The target is 6,7-dimethyl-8-ribityllumazine synthase from Actinomycetes, with the sequence: MAGSGIPTLQVEGAGVHVTIVASSWHEKVMGGLIAGAERACAKAGATFRTVRVPGSFELPLACKVACQTADAVVALGVVIRGGTPHFDYVCEGAAQGITQASLQTGKPIGFGVLTCDNEEQALDRAGLEGSREDKGFEAAQAALAMVGTLAELKA

The starting design is an 89-residue minibinder: SSSFFSKEDLRESFAFYLSFLKKFIKDGGFDDDLSPVYDAMSKLIDNVSIESVEKLKDKVKDITNEDLADLKQEMLPMLEFTKKELEKL

Backbone model:
């Protein structure tokens, strides 16, 4: 980290504890998202643990509870469009519930829930070899950055 | 080991889910297929217990409409998870 008074784009996590909450469907994609989130936490010097839930609709509950003991939470999931109308409701429910959990607890929750038409799109965003994006890493970075921002606002 | 969730946490989660299920039923015209599931979930919210989870699980297992296969596939693991968390309490 550069000295104080010099602008730096750095995410600091020393003394920060992060809980990563990850759904269980689509194991290869989830593996990439989890590894990315853990890598971001490690890079920032944060401690972390990972907790699993069955699907993305369980993320809001688990995140709300995790906020009780963590400084930040990262919500990770994958929703792939199927042949039924269920996809839209899972996507909306997960996003709204996670936002509500963050507002109710005052804790930052990084949003790493992929909503895709197919598995290939999800793999491309999961920070795997050859992926275009690393959404698990980005979600954890956002959560960690918000810890600092909230501390600054409360000072 | 200890449950990560209280009964109130689980009740809140199902109340949240029920609001989306109600909209899903209305928009898709699934009243006949899903009213037993909706009713069982309402009863679970009123009294969170292993018994009420099992009753809801039975109604979900009764779903045969193929347009609801994804919903059924997501709900059954969610209910088994809930049962296991309640067993820890």
């Amino acid at each position: 980290m550069a000295g104080s008074g010099i602008p730096t784009l750095q995410v600091e996590g020393a003394g920060v504890h992060v809980t990563i909450v990850a759904s269980s469907w689509h194991e290869k994609v989830m593996g990439g998202l989890i590894a990315g989130a853990e890598r971001a936490c490690a890079k920032a010097g944060a401690t972390f643990r990972t907790v699993r839930v069955p699907g993305s609709f369980e993320l809001p509950l688990a995140c709300k509870v995790a906020c009780q003991t963590a400084d930040a939470v990262v919500a990770l999931g994958v929703v792939i469009r199927g042949g039924t109308p269920h996809f839209d409701y899972v996507c909306e429910g997960a996003a709204q519930g996670i936002t509500q959990a963050s507002l109710q607890t005052g804790k930052p929750i990084g949003f790493g829930v992929l909503t895709c038409d197919n598995e290939e799109q999800a793999l491309d965003r999961a920070g795997l070899e050859g992926s275009r994006e690393d959404k698990g890493f980005e979600a954890a970075q956002a959560a960690l950055a918000m810890v600092g921002t909230l501390a600054e606002l409360k000072a | 080991s200890s449950s990560f969730f209280s009964k109130e946490d689980l009740r809140e989660s199902f109340a949240f889910y029920l609001s989306f299920l109600k909209k899903f039923i209305k928009d898709g015209g699934f009243d006949d297929d899903l009213s037993p599931v909706y009713d069982a979930m309402s009863k679970l919210i009123d009294n969170v217990s292993i018994e009420s989870v099992e009753k809801l699980k039975d109604k979900v297992k009764d779903i045969t409409n193929e347009d609801l296969a994804d919903l059924k596939q997501e709900m059954l693991p969610m209910l088994e998870f809930t049962k296991k968390e309640l067993e820890k309490l």

The site is largely helical. One stretch of the target presents F57, E58, L61, K64 and V65, and another presents P85, H86, Y89, E92, G93, Q96 and G97, with W25, P54 and T84 in nearby loops. The binder meets this surface mainly with its N-terminal loop and its first and fourth helices. All structures here are computed, and every effect on binding is a judgement drawn from a predicted interface rather than a measurement. Each trial alters the parent, meaning the best design so far, and is compared with it.

Trial 1 makes the swap F81→W in the binder's fourth helix, which is predicted to enhance affinity. The phenylalanine rests only against target P54, whereas tryptophan also reaches target E58 and L61. The larger ring probably covers surface that was out of reach, outweighing a lost contact between binder F30 and target P85. W81 is carried forward.

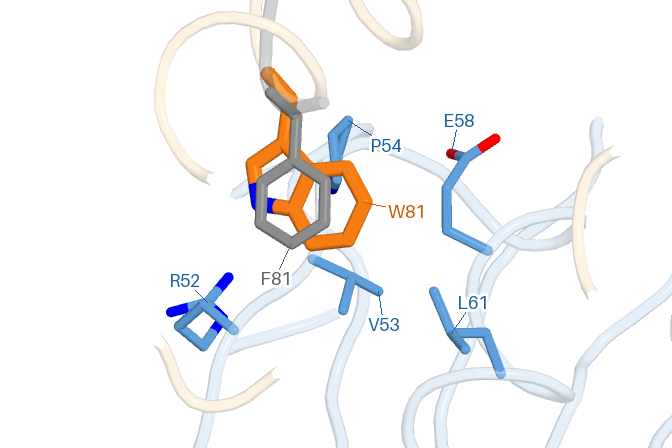
F81→W near target P54, E58 and L61, with the old side chain in gray, the new one in orange and target residues in blue. The close-ups each come from a single predicted structure, whose polar contacts are dashed; the text follows the consensus of the predictions, so the two can differ.

Trial 2 introduces F20→H in the first helix, and the modelled interface is less stable. F20 lies across target F57, E92, G93 and Q96. Histidine touches target Y89 and hydrogen-bonds to Q96 but leaves the other three, suggesting that a small polar ring cannot replace this broad packing. The parent is kept.

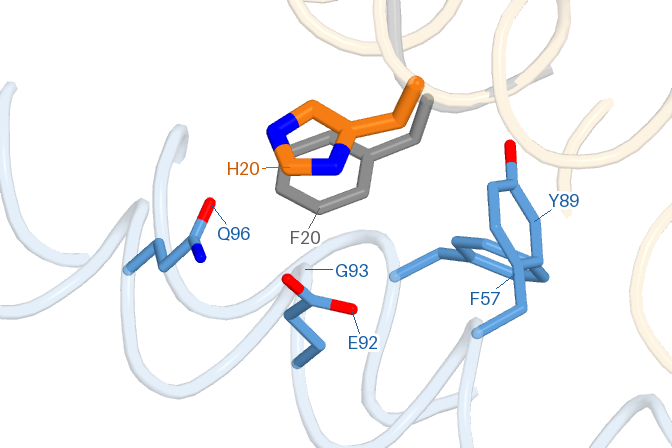
F20→H among target F57, Y89, E92, G93 and Q96.

Trial 3 tests F20→R, and the binder is expected to bind about as well as the parent. Arginine also leaves target F57 and hydrogen-bonds to Q96, but it stays against E92 and G93 and forms a salt bridge with E92. Its length and charge may supply the compensation that histidine lacks. F20 remains.

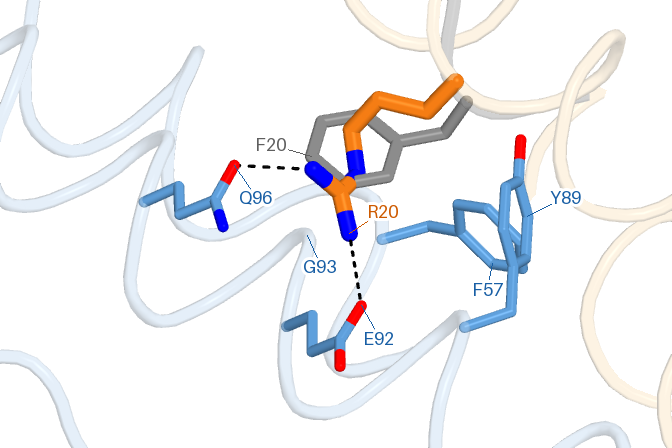
F20→R beside target F57, E92, G93 and Q96.

Trial 4 combines F5→Y in the N-terminal loop with S13→G in the first helix, and the predicted effect is a large improvement. Tyrosine covers the same nonpolar target residues as phenylalanine: L61, A62 and V65. Glycine all but gives up the serine's contact with target L61. Elsewhere, binder F16 gains target P60 and binder W81 loses target L61. Removing a side chain may let the helix settle differently, but these modest changes do not explain so large a gain, and neither swap can be credited alone. Both are carried forward.

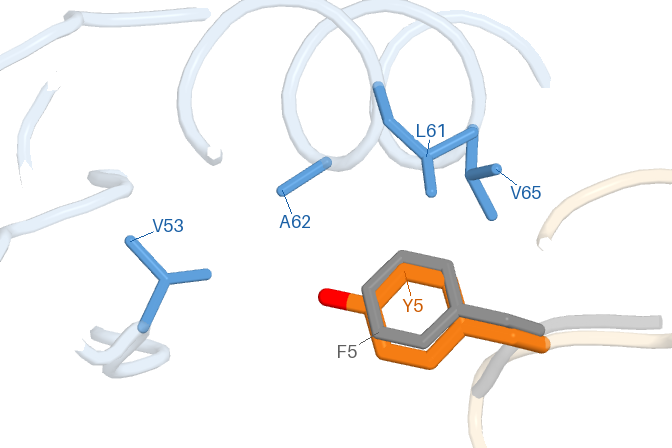
F5→Y against target V53, L61, A62 and V65.

In trial 5, the loop swap F4→M is computed to be neutral for binding. Phenylalanine touches target V65 and A66, and methionine keeps only V65. A flexible nonpolar chain appears to serve about as well as a ring here, and the parent is unchanged.

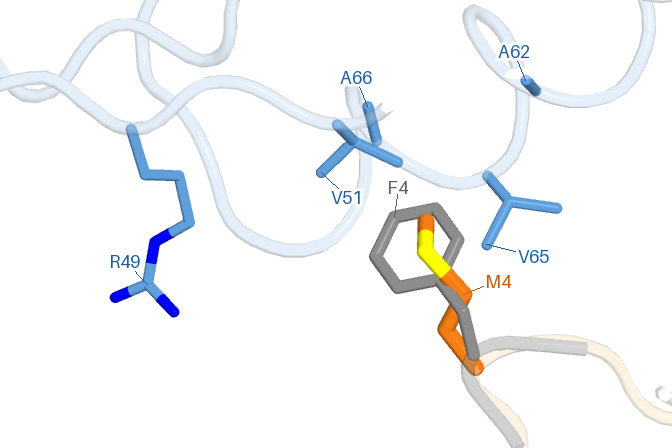
F4→M near target R49, V51, V65 and A66.

Trial 6 pairs F16→H in the first helix with E74→A in the fourth, which is predicted to reduce affinity sharply. F16 spreads over target F57, P60, G93 and G97, where the glycines leave room for a flat ring to approach the backbone. Histidine replaces all this with a hydrogen bond to the backbone of G93. Alanine removes a negative charge near target E58 but hardly reaches target H86, on which the glutamate rests. Either loss of packing could be responsible, and both swaps are discarded.

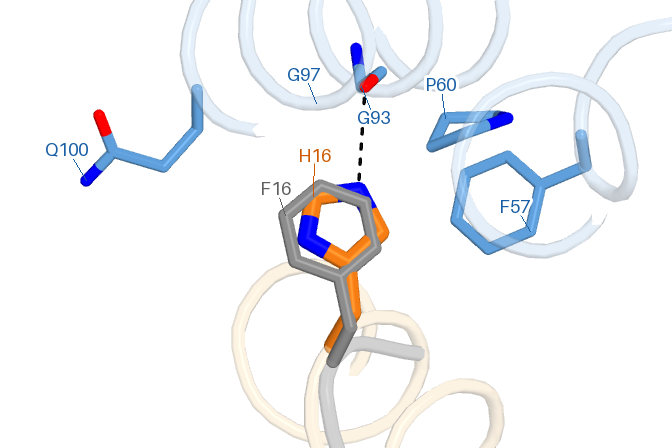
F16→H facing target F57, P60, G93 and G97.

Trial 7 makes two first-helix swaps, L10→M and F24→W, and the computed interface is much less stable. Position 10 only grazes target L61 with either residue, and tryptophan meets target P85 and Y89 just as F24 does. Nearby, binder D27 loses its hold on target Y89 and binder F16 leaves target F57. The bulkier ring may displace its neighbours, although the swaps are not separated. Neither is kept.

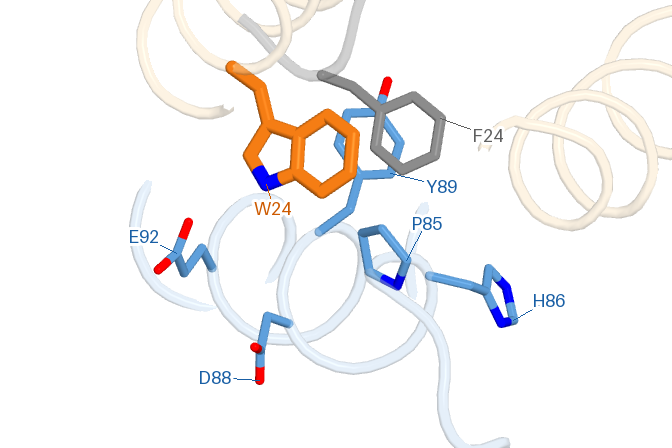
F24→W beside target P85, H86 and Y89.

With F16→W and E74→Y in place, the binder in trial 8 is expected to bind far worse. Tryptophan retains target P60, G93 and G97 but loses F57. Tyrosine leaves target H86 for F57 and V90, and binder L71 loses H86 as well. Two enlarged rings may be more than this surface can accommodate, though either alone might do the damage. The parent stands.

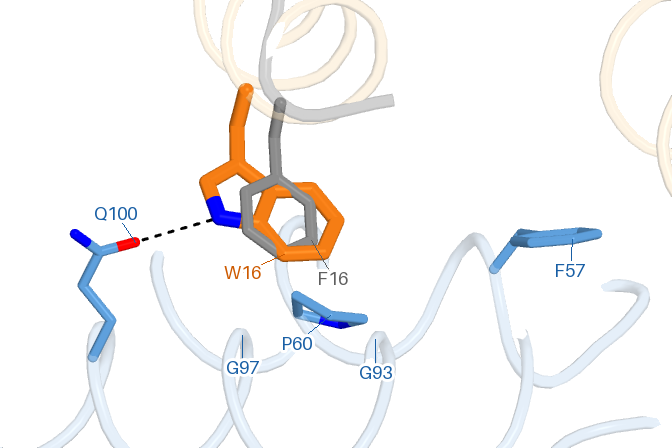
F16→W near target F57, P60, G93 and G97.

Trial 9 changes only E74→Q, and its predicted effect is neutral. Glutamine keeps the packing on target H86 while removing the negative charge near target E58. That apparent repulsion therefore seems to cost little. E74 is retained.

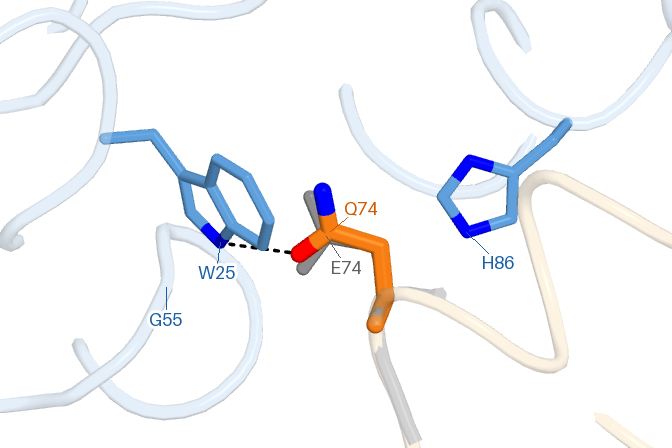
E74→Q with target W25, G55 and H86.

The single swap of trial 10, F24→L, is computed to be strongly unfavorable. Leucine still touches target Y89 but no longer reaches P85, and binder F16 loses target G93. Proline rings pack well against aromatic faces, so the likely cause is the loss of a flat side chain spanning both P85 and Y89. F24 stays.

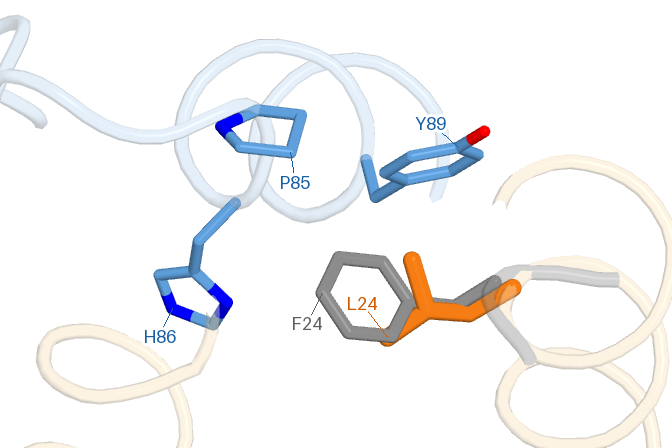
F24→L next to target P85, H86 and Y89.

Trial 11 combines Y5→V with F16→H and is predicted to reduce affinity greatly. In the parent, Y5 covers target L61, A62 and V65, while F16 covers target F57, P60, G93 and G97. The variant cannot be placed reliably on the target, so its contacts are unknown. Shrinking two nonpolar anchors at once may simply leave too little to hold it. Both swaps are dropped.

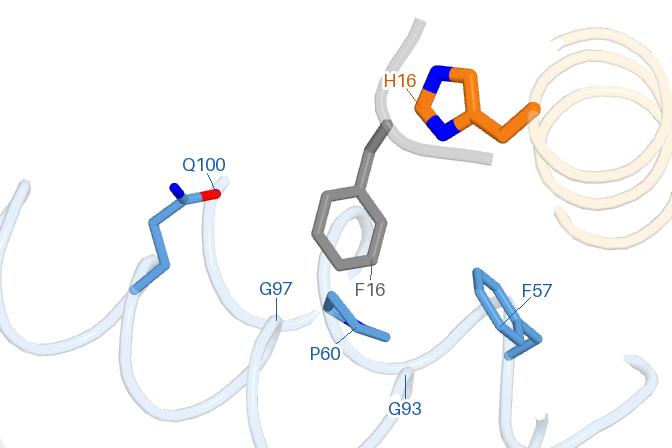
F16→H, with the variant laid onto the parent's pose, near target F57, P60, G93 and G97.

After the first-helix swaps Y17→W and F24→I in trial 12, the modelled interface is far less stable. Y17 touches only target F57; tryptophan adds P60, G93 and a hydrogen bond to the F57 backbone. However, binder F16 loses target F57 and P60, and binder F20 loses F57, so the new ring may be taking its neighbours' space. Isoleucine, like leucine, keeps target Y89 but loses P85, which might be enough to explain the result. The parent is kept.

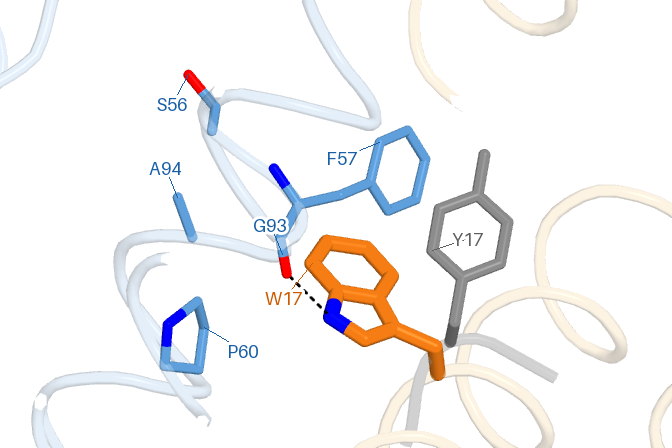
Y17→W among target S56, F57, P60 and G93.

Trial 13 puts D27→L in the first helix and E74→L in the fourth, and the binder is expected to bind much worse. L27 still touches target Y89 but cannot make the aspartate's hydrogen bond. L74 moves from target H86 to F57, while binder F16 loses target F57 and G93 and binder F24 loses target P85. The added nonpolar surface seems to disturb existing packing, though the responsible swap is unresolved. Neither is adopted.

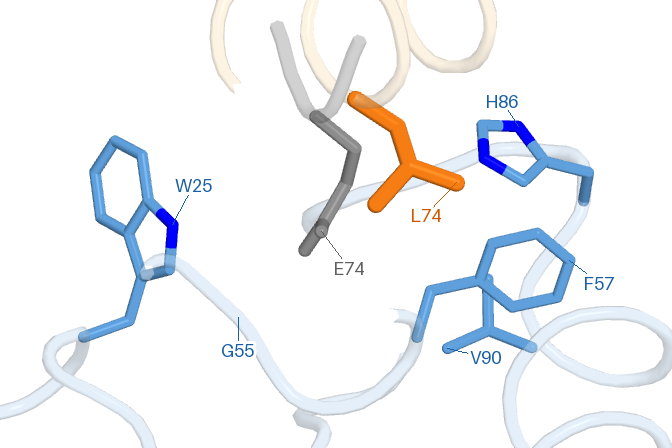
E74→L near target F57, H86 and V90.

In trial 14, the predicted effect of Y17→R is an improvement. Arginine preserves the tyrosine's packing on target F57 and adds a salt bridge to target E58 and a hydrogen bond to target Y89. A long chain with a positive tip plausibly suits a spot where aromatic rings adjoin an acid. Binder F20 and L71 also gain target Y89, while binder D27 lets go of it, so the D27 hydrogen bond appears dispensable here. R17 is carried forward.

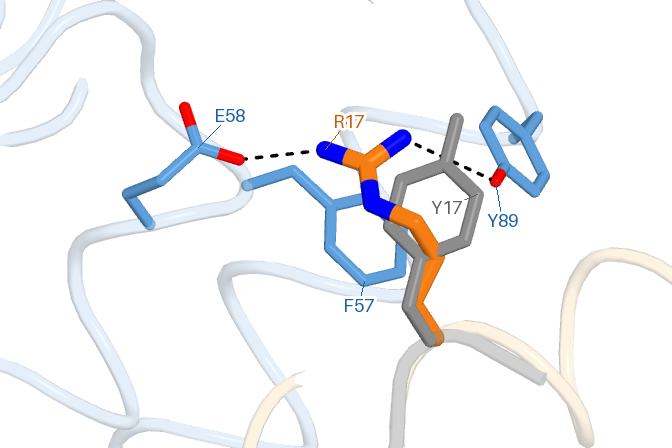
Y17→R with target F57, E58 and Y89.

Trial 15 makes S19→A and F24→Y in the first helix, a pair computed to be neutral. Neither residue at position 19 holds a lasting contact with the target. Tyrosine spans target P85 and Y89 as phenylalanine does, consistent with a preference for a ring of this size. Binder R17 loses its hydrogen bond to target Y89 at no evident cost. The parent remains.

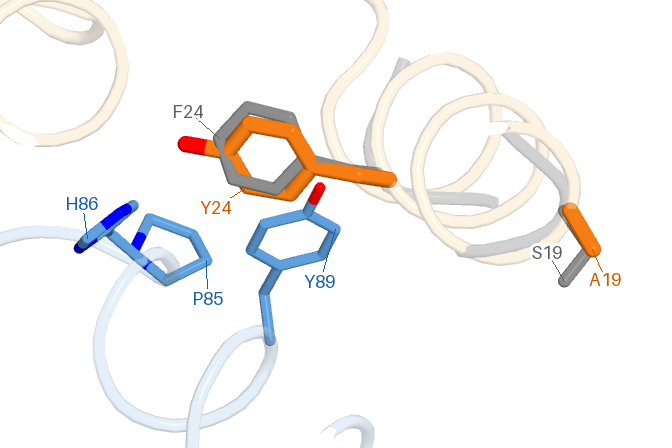
F24→Y and S19→A, shown with target P85, H86 and Y89.

Trial 16 introduces P77→A in the fourth helix, with no clear change in predicted affinity. Both residues only brush target W25 and P54. Alanine generally suits a helix better than proline, but that brings no apparent benefit at this interface, and P77 is kept.

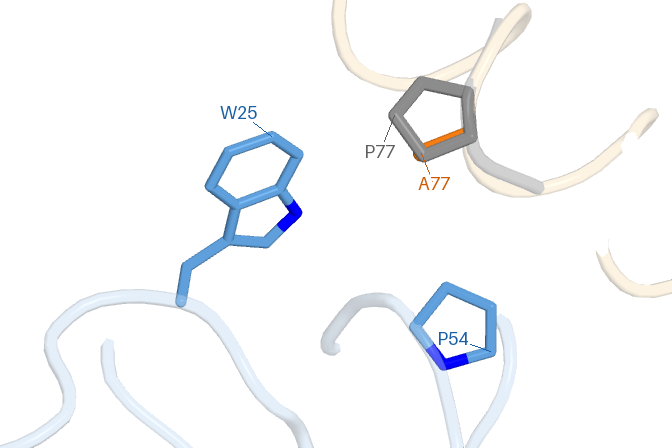
P77→A near target W25 and P54.

Trial 17 combines E74→D with P77→A, and the modelled interface is about as stable as before. In this parent, E74 both packs against and hydrogen-bonds to target H86. The shorter aspartate does the same without lying close to target E58, and A77 again hardly meets the target. As with glutamine, easing the charge conflict yields no gain, so the parent stands.

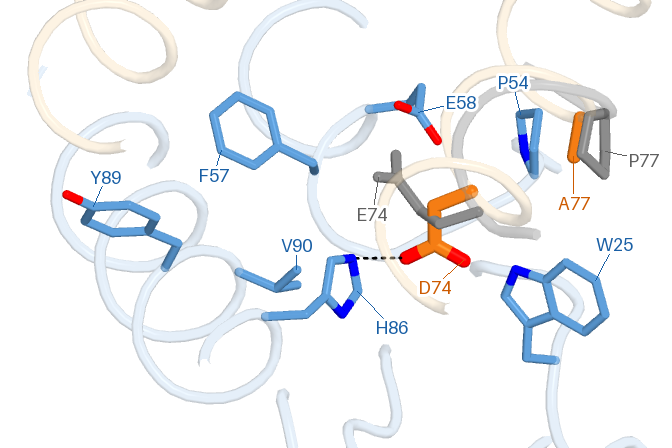
E74→D and P77→A, with target W25, P54, E58 and H86.

Trial 18 applies F4→M to the R17-containing parent, and the binder is expected to bind about the same. F4 now lies on the target's strand residues R49 and V51, whereas methionine lies on target V65. This shifting between partners suggests a loosely placed loop residue with little preference between the two side chains. F4 is retained.

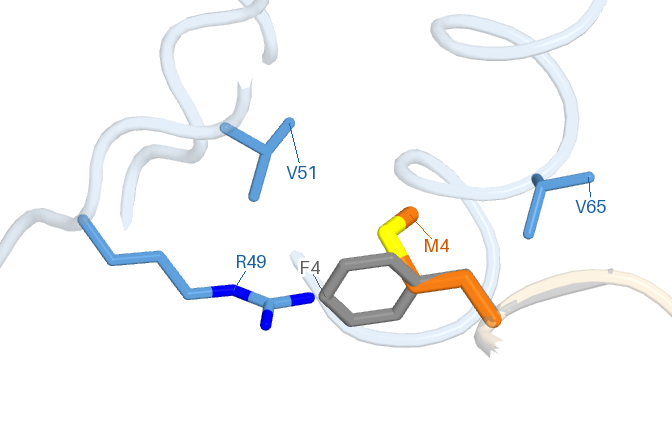
F4→M near target R49, V51 and V65.

The best design overall is that of trial 14, which carries F5→Y, S13→G, Y17→R and F81→W. It has a confidently modelled interface and is predicted to bind far better than the starting design. Its sequence is: SSSFYSKEDLREGFAFRLSFLKKFIKDGGFDDDLSPVYDAMSKLIDNVSIESVEKLKDKVKDITNEDLADLKQEMLPMLEWTKKELEKL

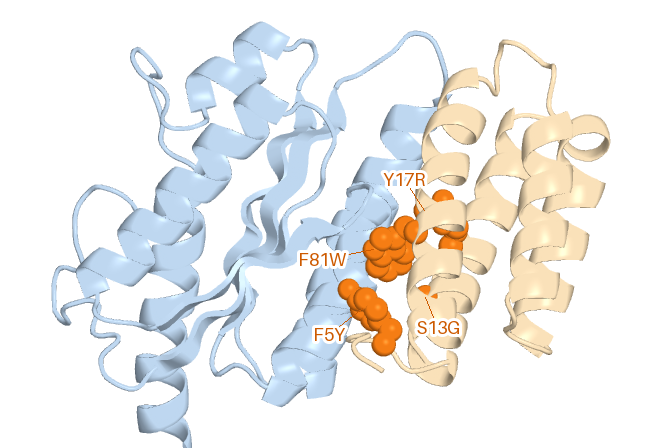
The final complex, with the target in pale blue, the binder in pale orange and side chains that differ from the start as orange spheres.

For this target, the predictions favor a row of aromatic side chains along the binder's first helix: F16 over target F57, G93 and G97, F20 across target F57, Y89, E92, G93 and Q96, and phenylalanine or tyrosine at 24 spanning target P85 and Y89. Arginine is tolerated at 20 and preferred to tyrosine at 17, where it can pair with target E58. Beyond this row, they favor tryptophan at 81 against target P54, and tyrosine at 5 on target L61, A62 and V65 together with glycine at 13. Position 74 accepts glutamate, glutamine or aspartate, all of which stay on target H86, while positions 4 and 77 are indifferent to the swaps tried.

The clearest things to avoid are histidine at 20 and leucine at 24, each unfavorable in the predictions on its own. Histidine at 16, valine at 5, isoleucine at 24, leucine at 27, tryptophan at 16, 17 or 24, and alanine, leucine or tyrosine at 74 are also suspect, although each is tested only alongside another swap. Added bulk is favored where it reaches uncovered target surface, but not where it appears to displace rings already in place.